Sequence edits in a minibinder against a GLPGLI family protein

The target was a GLPGLI family protein from Flavobacteriia.

Target sequence: MNKKYINLLIFLFLNVIVFHSQNIEGRITYLASAKKALAYIQEKGKKNKKHIRKHVNELYKKAKDVKVILSFNSVASEYHAIKKMDLTNKEEFNFTYLMSGSSKKYYTSNNVMSYENNTLDCYLLGECFLIQNLMPIWELKQETKKIGGFLCYKAVLRNKKTEKITLEAWYTPKIPYSYGVMNYFGLPGVILEISKNTIVITAIKIELNPIGKIIIKEPKKIKKLSRKEFDILKRTSFSEFYKKR

Starting binder sequence: MKLTREELRAVARLFALMGVSPDGADPEDMERFFSMFDSLEELRELARELDEFGLVDFDDEDFD

The predicted pose of the binder on its target:
Amino acid sequence: MNKKYINLLIFLFLNVIVFHSQNIEGRITYLASAKKALAYIQEKGKKNKKHIRKHVNELYKKAKDVKVILSFNSVASEYHAIKKMDLTNKEEFNFTYLMSGSSKKYYTSNNVMSYENNTLDCYLLGECFLIQNLMPIWELKQETKKIGGFLCYKAVLRNKKTEKITLEAWYTPKIPYSYGVMNYFGLPGVILEISKNTIVITAIKIELNPIGKIIIKEPKKIKKLSRKEFDILKRTSFSEFYKKR
Amino acid sequence: MKLTREELRAVARLFALMGVSPDGADPEDMERFFSMFDSLEELRELARELDEFGLVDFDDEDFD
């Protein structure tokens, strides 16, 4: 066998492998939980001997864990929370569902553009929009941990006025896309956990390259607005509803 | 049951403080949330207590 032909075959084979390995797709299931916040509220009430107000306590006691799904391919991702119905097909309020994105869907592209749909303003405006999410200004940290067997790095969001950390995120470069959870995106790897004082959303199942193609269907017939354009539209079209006083 | 415009606005304000986008919430979910309270003042008291617990990031402009 001529070495020239063997080297050509190796070159062709390597090119096929490289293209295939660059197209990771998958589905990540997260669990959203307010249990950390509930435990903190209950502990604080005991230590200070202050009665937790009825509404704060009931809000968090009715905050049941929620599953959230991120589906993605090499082009885009879609995020949504799963709403459960009770045995009578009647919905009860679930604070965790609201904190996990509610009925909203979030779409993030491989060029780090993120959009969310609207629902309330769809009703009020008579028209639905995809509204651009601003990329968070992340402070990257050196701390690491493993989530679902993946090495993750920490990033934080900081309130500019108070300088307090408002959110921690853990992302893995092993899934080299800037997709994430809700409107949190733009890190050098898929976000596997976010932690806020009110809620923690952590990956519990990571399925890479499952059988069947993952197709992300972003609504094409719905107008896209920047966040600024949307805010202007609300103030000019429904000023009475969105006015300050 | 339907919320008044003022009640719906107050719920939307609290959702924003909690980091929940009100433009993505169904009006029915906002109605269910408000039904847990007897008045708009109770809703404001919830926001103040959540801030005291450090559970929300309170901004003076957001609570006007």
């Amino acid at each position: 066998m001529n070495k020239k032909y063997i080297n050509l075959l190796i070159f062709l084979f390597l090119n096929v492998i490289v293209f295939h390995s660059q197209n990771i797709e998958g589905r990540i299931t997260y669990l959203a939980s307010a249990k950390k916040a509930l435990a903190y509220i209950q502990e604080k009430g005991k230590k200070n001997k202050k009665h937790i107000r009825k509404h704060v306590n009931e809000l968090y006691k009715k905050a049941k864990d929620v599953k959230v799904i991120l589906s993605f391919n090499s082009v885009a991702s879609e995020y949504h929370a799963i709403k459960k119905m009770d045995l009578t097909n009647k919905e009860e309020f679930n604070f965790t569902y609201l904190m996990s994105g509610s009925s909203k869907k979030y779409y993030t592209s491989n060029n780090v553009m993120s959009y969310e749909n609207n629902t309330l303003d769809c009703y009020l405006l008579g028209e639905c929009f995809l509204i651009q999410n601003l990329m968070p200004i992340w402070e990257l940290k050196q701390e690491t941990k493993k989530i679902g067997g993946f090495l993750c790095y920490k990033a934080v969001l900081r309130n500019k006025k108070t300088e307090k950390i408002t959110l921690e995120a853990w992302y893995t470069p092993k899934i080299p896309y800037s997709y994430g959870v809700m409107n949190y995106f733009g890190l050098p790897g898929v976000i596997l956990e976010i932690s806020k004082n009110t809620i923690v959303i952590t990956a519990i199942k990571i399925e890479l390259n499952p059988i069947g193609k993952i197709i992300i269907k972003e609504p094409k017939k719905i107008k896209k607005l920047s966040r600024k354009e949307f805010d202007i539209l609300k103030r000019t079209s429904f000023s009475e509803f969105y006015k300050k006083r | 049951m339907k919320l008044t415009r003022e009640e719906l606005r107050a719920v939307a304000r609290l959702f924003a403080l909690m980091g929940v986008s009100p433009d993505g919430a169904d009006p029915e979910d906002m109605e269910r949330f408000f039904s847990m309270f007897d008045s708009l003042e109770e809703l404001r008291e919830l926001a103040r207590e959540l801030d005291e617990f450090g559970l929300v990031d309170f901004d003076d402009e957001d609570f006007d």

All complexes described here were modelled, and the binding outcomes are predictions drawn from those models, not measurements.

Trial 1. M36Q+F53L was made in the starting binder, the initial template. Binder Met36, in helix 2, lay against target Leu59 and Phe93 and hydrogen-bonded through its backbone to His55. Binder Phe53, in helix 3, touched target Tyr40, Ile41 and Lys44. The variant was predicted to be a poorer binder than the template and was discarded. Gln36 traded the methionine's contacts for a hydrogen bond to target Lys62, while Leu53 lost target Ile41 and reached Arg53 and Val56. The new bond may not have repaid the loss of hydrophobic contact.

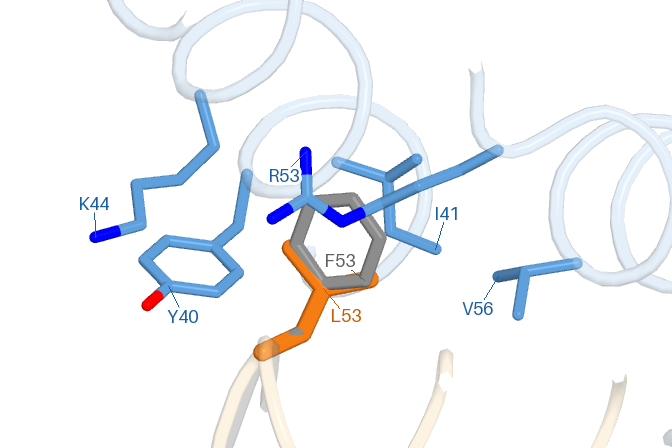
F53L near target Tyr40, Ile41, Lys44, Arg53 and Val56, with the old side chain in gray, the new one in orange and target residues in blue. Dashes in these pictures mark polar contacts in a single prediction; the text follows the consensus of the predictions, so the two can differ.

Trial 2. A12D+L55F changed binder Ala12, a helix 1 residue without lasting target contact, and Leu55, a loop residue resting on target Ile41 and Asn197. With these edits, predicted affinity for the target rose sharply, and the variant became the template. Asp12 met target Leu120, and Phe55 kept the leucine's partners while adding target Ala37 and Tyr40. The larger aromatic ring probably filled this mostly nonpolar site more completely, although the gain could not be assigned to either edit alone.

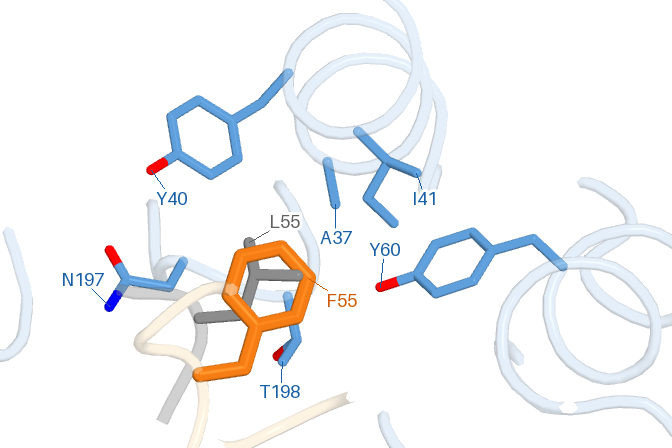
L55F among target Ala37, Tyr40, Ile41, Tyr60, Asn197 and Thr198.

Trial 3. The L8F+F15H variant altered helix 1 of the template, where Leu8 touched target Leu120 and Phe15 touched target Leu98. It was predicted to be much the weaker binder and was dropped. The model could not place it reliably, so no new contacts could be read. A bulkier residue at position 8 may have crowded the interface, or a polar histidine may have been a poor partner for target Leu98.

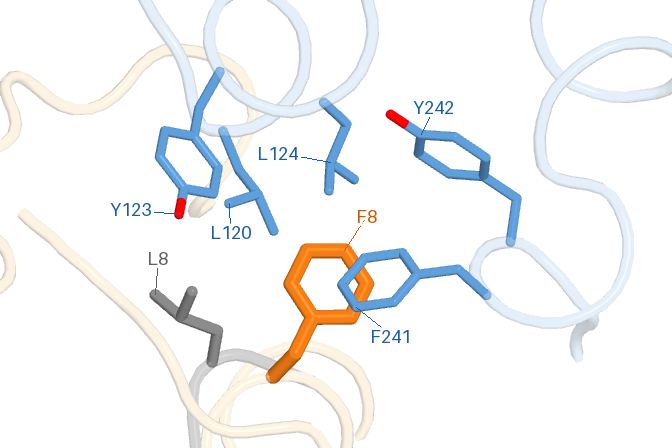
L8F, laid onto the earlier design's pose, near target Leu120, Tyr123, Leu124, Phe241 and Tyr242.

Trial 4. E49Q+F53M changed helix 3. Binder Glu49 hydrogen-bonded to the backbone of target His55 and Val56 and touched Arg53, while binder Phe53 contacted target Tyr40, Ile41, Lys44, Arg53 and Val56. For this pair, computed binding was far lower, and the template was kept. The binder moved on the target, Gln49 lacked the backbone hydrogen bonds, and Met53 retained only target Ile41 and Val56. A carboxylate accepts bonds from backbone NH groups at the start of a helix better than a neutral amide does, which may explain part of the loss. The missing aromatic ring may also have mattered.

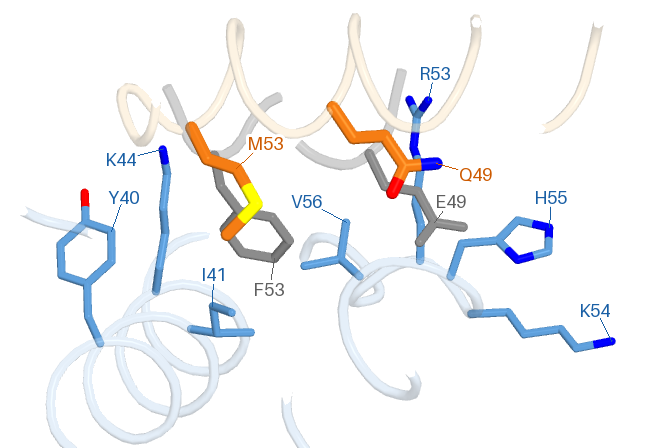
F53M and E49Q near target Tyr40, Ile41, Lys44, Arg53, Lys54, His55 and Val56.

Trial 5. R13V+F55L replaced binder Arg13, which had no persistent target contact, and restored leucine at position 55, where phenylalanine touched target Ala37, Tyr40, Ile41 and Asn197. The predicted outcome was a binder far looser than the template, and it was set aside. No dependable binding geometry emerged. Asp12 was still present, so the result was consistent with a contribution from Phe55 in trial 2, but valine could also have weakened helix 1.

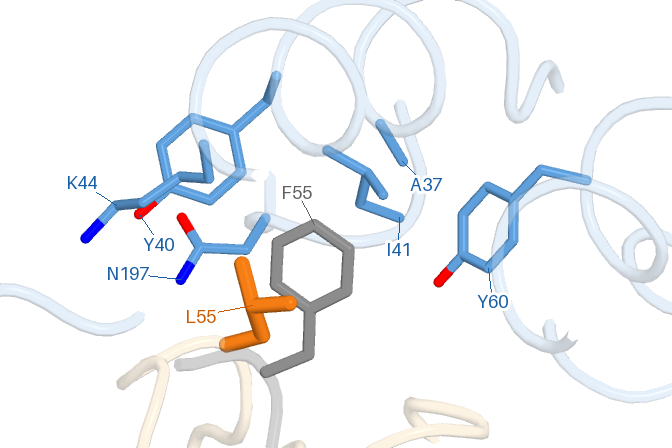
F55L near target Ala37, Tyr40, Ile41, Lys44, Tyr60 and Asn197.

Trial 6. D23A+E42D changed binder Asp23, a loop residue that formed salt bridges with target Arg227 and Lys234, hydrogen-bonded to Tyr115 and touched Phe230, despite nearby target Asp121 and Asp231. Binder Glu42, in helix 3, rested on target His55. The variant was likely a much poorer binder than the template, according to the model, and was not retained. Its position on the target was uncertain. Alanine can form neither salt bridges nor side-chain hydrogen bonds, making D23A the more plausible cause.

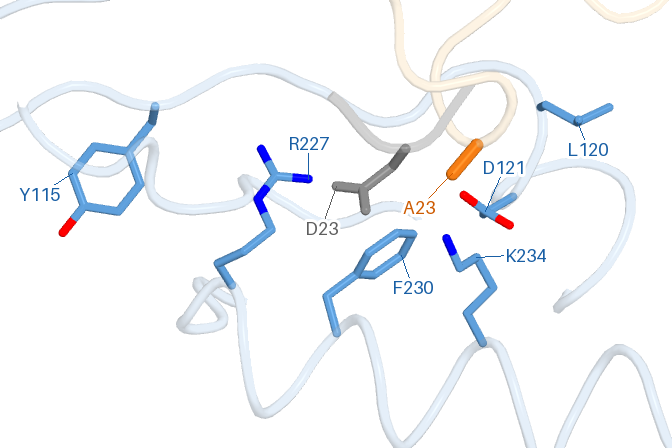
D23A near target Tyr115, Leu120, Asp121, Arg227, Phe230 and Lys234.

Trial 7. P22S+E42H replaced binder Pro22, a loop residue against target Tyr115 and Asn183, and Glu42, beside target His55. With these edits, modelled affinity fell steeply, and the template stood. Ser22 lost the proline's contacts and only grazed target Lys234, whereas His42 still met target His55. Binder Leu8 also left target Leu120. Proline may have supplied both nonpolar surface and loop rigidity, though the charge removed at position 42 could also have counted.

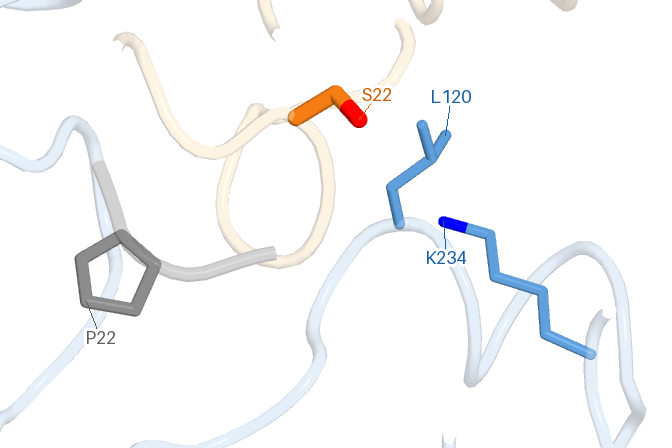
P22S near target Leu120 and Lys234, with the old binder laid onto the new pose.

Trial 8. The M30H+F55M variant was built from the template, in which Met30 of helix 2 touched target Leu120 and Phe55 lay against target Ala37, Tyr40, Ile41 and Asn197. It was predicted to be the weaker binder by a wide margin and was discarded. The binder settled differently, His30 held no regular contact, and Met55 lost target Ala37. Hydrogen bonds from binder Ser21 and Gly24 to target Lys104 also disappeared. Histidine was probably too polar for the Leu120 patch, and flexible methionine may have replaced the ring poorly.

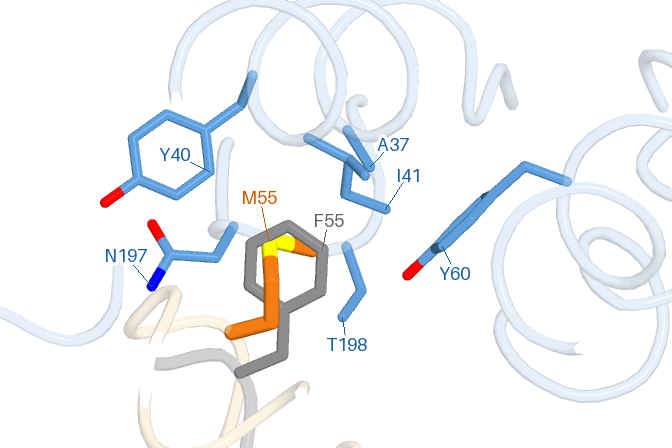
F55M among target Ala37, Tyr40, Ile41, Tyr60, Asn197 and Thr198.

Trial 9. G54H+F55Y altered the loop after helix 3, where binder Gly54 brushed target Asn197 and Phe55 touched target Ala37, Tyr40, Ile41 and Asn197. For this variant, predicted binding was much lower, and neither edit was kept. The modelled placement was too uncertain to interpret. Glycine may have allowed a turn that histidine could not, or the tyrosine hydroxyl may have lacked room or a bonding partner.

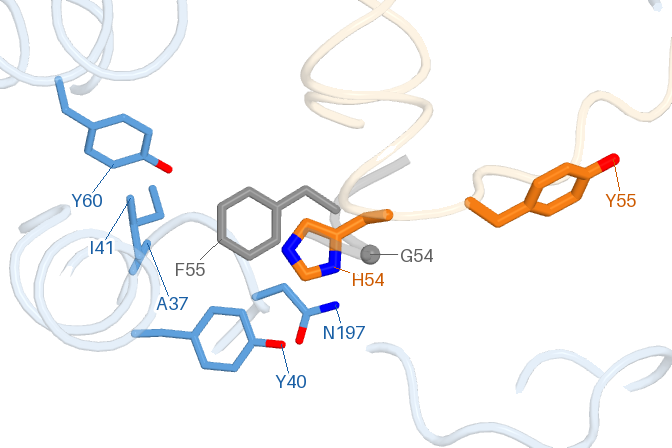
F55Y and G54H, laid onto the earlier design's pose, near target Ala37, Tyr40, Ile41, Tyr60 and Asn197.

Trial 10. P22A+A25D changed the loop between helices 1 and 2. Binder Pro22 touched target Tyr115 and Asn183, and binder Ala25 shared a backbone-to-backbone hydrogen bond with target Leu120. The computed outcome was far looser binding, leaving the template unchanged. The binder was displaced, and Ala22 only skimmed target Lys104. Asp25 hydrogen-bonded to target Ser102 and, through its backbone, to Thr119, but lost the bond to Leu120. As in trial 7, removing proline may have disturbed the shape of the loop.

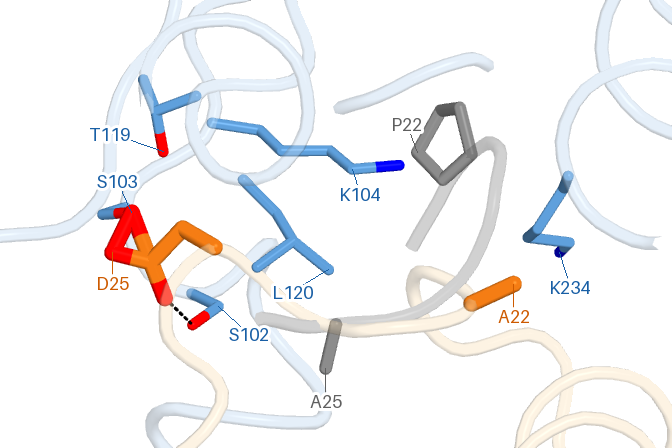
A25D and P22A near target Ser102, Ser103, Lys104, Thr119, Leu120 and Lys234, with the old binder laid onto the new pose.

Trial 11. D29E+E42D lengthened one acidic side chain and shortened another. Binder Asp29, in helix 2, touched target Leu98 and hydrogen-bonded to Ser102, and binder Glu42 touched target His55. The variant was predicted to be a better binder and became the new template. Glu29 kept the aspartate's contacts and added target Phe93, while Asp42 stayed on His55. Binder Arg9 and Arg13 gained hydrogen bonds to the backbone of target Phe241 and Tyr242, respectively, although binder Gly19 lost its bond to target Lys196. The extra methylene of Glu29 plausibly added nonpolar contact without sacrificing the Ser102 bond. The presence of E42D here also pointed to D23A as the main liability in trial 6.

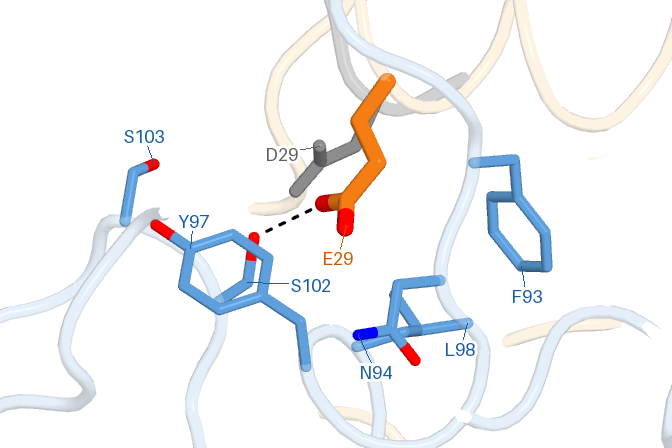
D29E near target Phe93, Asn94, Tyr97, Leu98, Ser102 and Ser103.

Trial 12. R13L+A25I replaced binder Arg13, which now hydrogen-bonded to the backbone of target Phe241, Tyr242 and Lys243, and Ala25, which lightly touched target Thr119 and Leu120. With these edits, expected affinity fell markedly, and the variant was dropped. Leu13 made only a glancing contact with target Arg245. Ile25 reached target Leu98 and formed a backbone bond with Leu120, but binder Glu29 lost its bond to target Ser102. The lost hydrogen bonds probably outweighed the added contact.

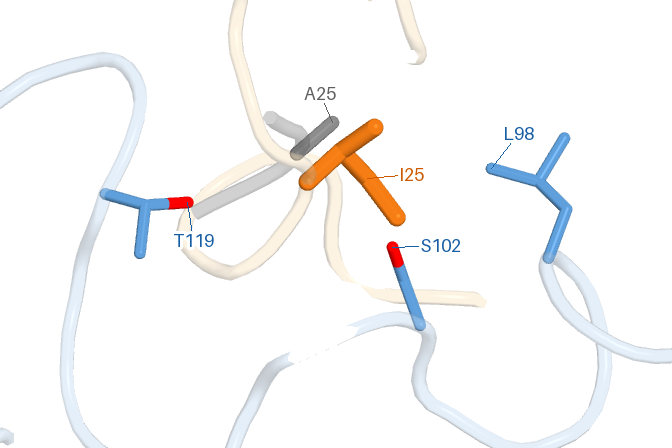
A25I near target Leu98, Ser102 and Thr119.

Trial 13. The E29Y+E61D variant came from the template, in which Glu29 touched target Phe93 and Leu98 and bonded to Ser102, and loop residue Glu61 made a backbone hydrogen bond to target Lys244. It was predicted to be the weaker binder and was not carried forward. Tyr29 kept target Leu98 and reached Met85, Leu87 and Ser103, but gave up Phe93 and Ser102. Asp61 was left in marginal contact with target Lys244. The added bulk apparently did not make up for the missing hydrogen bonds.

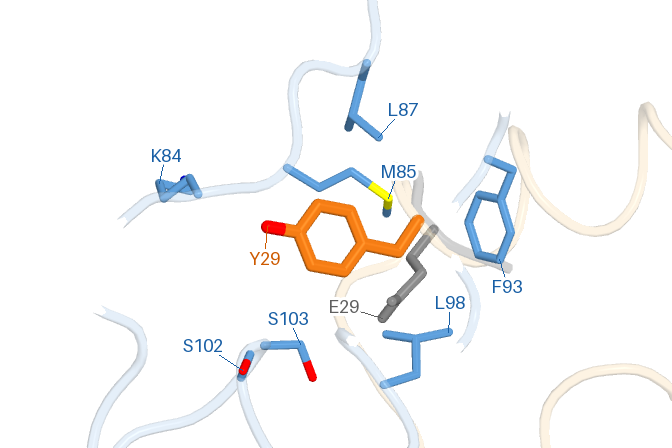
E29Y near target Lys84, Met85, Leu87, Phe93, Leu98, Ser102 and Ser103.

Trial 14. L8Q+D42Y changed binder Leu8, which lay against target Leu120 and Phe241, and Asp42, which touched target His55. For this pair, modelled binding was far lower, and the template was retained. No trustworthy complex was obtained. Polar glutamine probably suited the hydrophobic partners of position 8 poorly, and tyrosine removed an acid from a basic stretch of the target. Together with trial 3, this tentatively suggested that both size and polarity mattered at position 8.

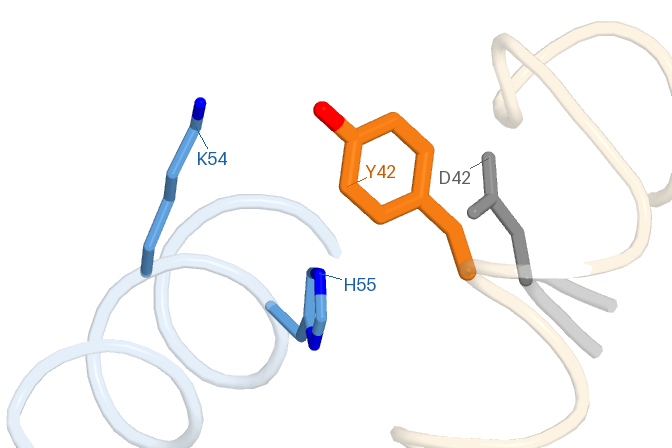
D42Y beside target Lys54 and His55.

Trial 15. M36E+L46Y replaced binder Met36, against target Lys62 and Phe93, and Leu46 of helix 3, against target His55 and Val56. The predicted outcome was a much looser binder than the template, and it was discarded. Glu36 formed a salt bridge with target Lys62 and a backbone hydrogen bond to His55, but lost Phe93. Tyr46 exchanged target His55 for Leu59, and binder Leu8, Arg9 and Asp12 lost interactions with target Phe241. As in trial 1, a polar link to Lys62 may have been worth less than the methionine's nonpolar contact, though the bulk of Tyr46 could also have been responsible.

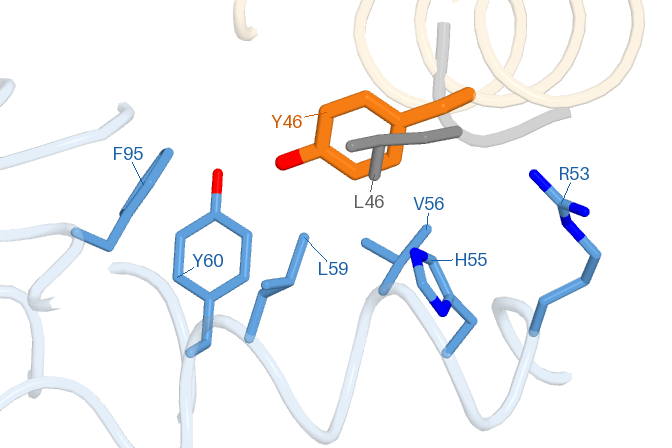
L46Y near target Arg53, His55, Val56, Leu59, Tyr60 and Phe95.

Trial 16. F15I+E49P changed binder Phe15, on target Leu98, and Glu49, which touched target Ile52 and Arg53 and hydrogen-bonded to the backbone of Lys54, His55 and Val56. The variant was predicted to be a far poorer binder than the template and was set aside. The model found no convincing arrangement for it. Proline could not reproduce the glutamate's bonds and probably distorted helix 3, while isoleucine may have covered target Leu98 less well.

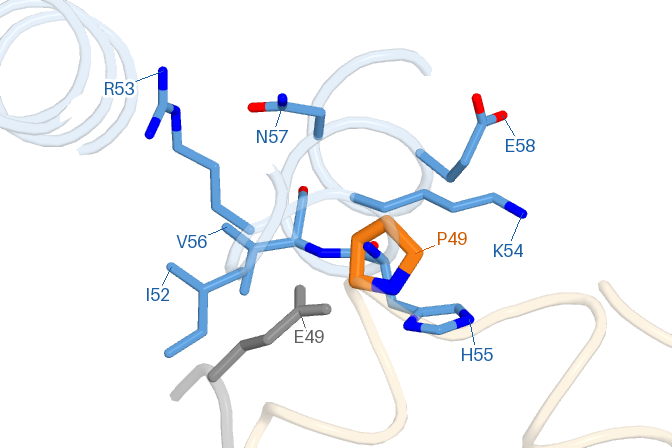
E49P, laid onto the earlier design's pose, near target Ile52, Arg53, Lys54, His55, Val56, Asn57 and Glu58.

The best design was the variant from trial 11, carrying A12D+D29E+E42D+L55F. It was predicted to bind far better than the starting binder, and its interface was modelled with confidence.

Final binder sequence: MKLTREELRAVDRLFALMGVSPDGADPEEMERFFSMFDSLEDLRELARELDEFGFVDFDDEDFD

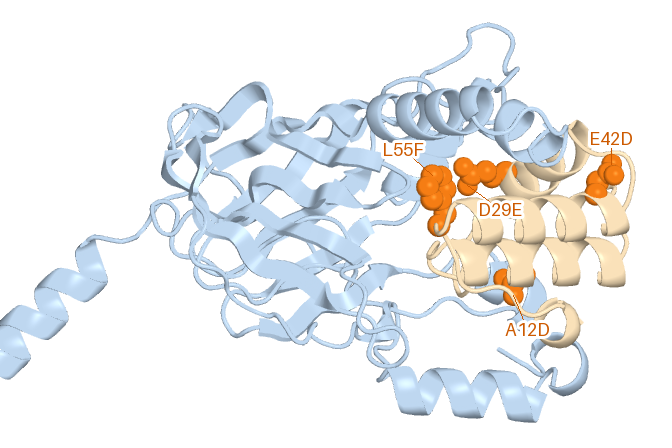
The final complex, with the target in pale blue, the binder in pale orange and the side chains that differ from the start as orange spheres.

Because every trial paired edits, preferences at single positions remained inferences. The predictions favored phenylalanine at binder positions 53 and 55, against the target surface around Tyr40 and Ile41, with Gly54 between them. They also favored hydrophobic side chains elsewhere on the binder: Leu8 and Met30 on target Leu120, Phe15 on Leu98, Met36 on Phe93 and Leu46 on Val56. The favored polar residues mostly had specific partners. Binder Asp23 paired with target Arg227 and Lys234, Glu49 with the backbone of Lys54 to Val56, Arg13 with the backbone of Phe241 to Lys243, and Glu29 with Ser102. Asp12 near target Leu120 and Phe241, and a short acid at position 42 beside target His55, completed the preferred set. The predictions disfavored making the hydrophobic positions polar, replacing either phenylalanine at 53 or 55, removing the charged anchors, changing Pro22 or Ala25 in the first loop, and placing proline in helix 3.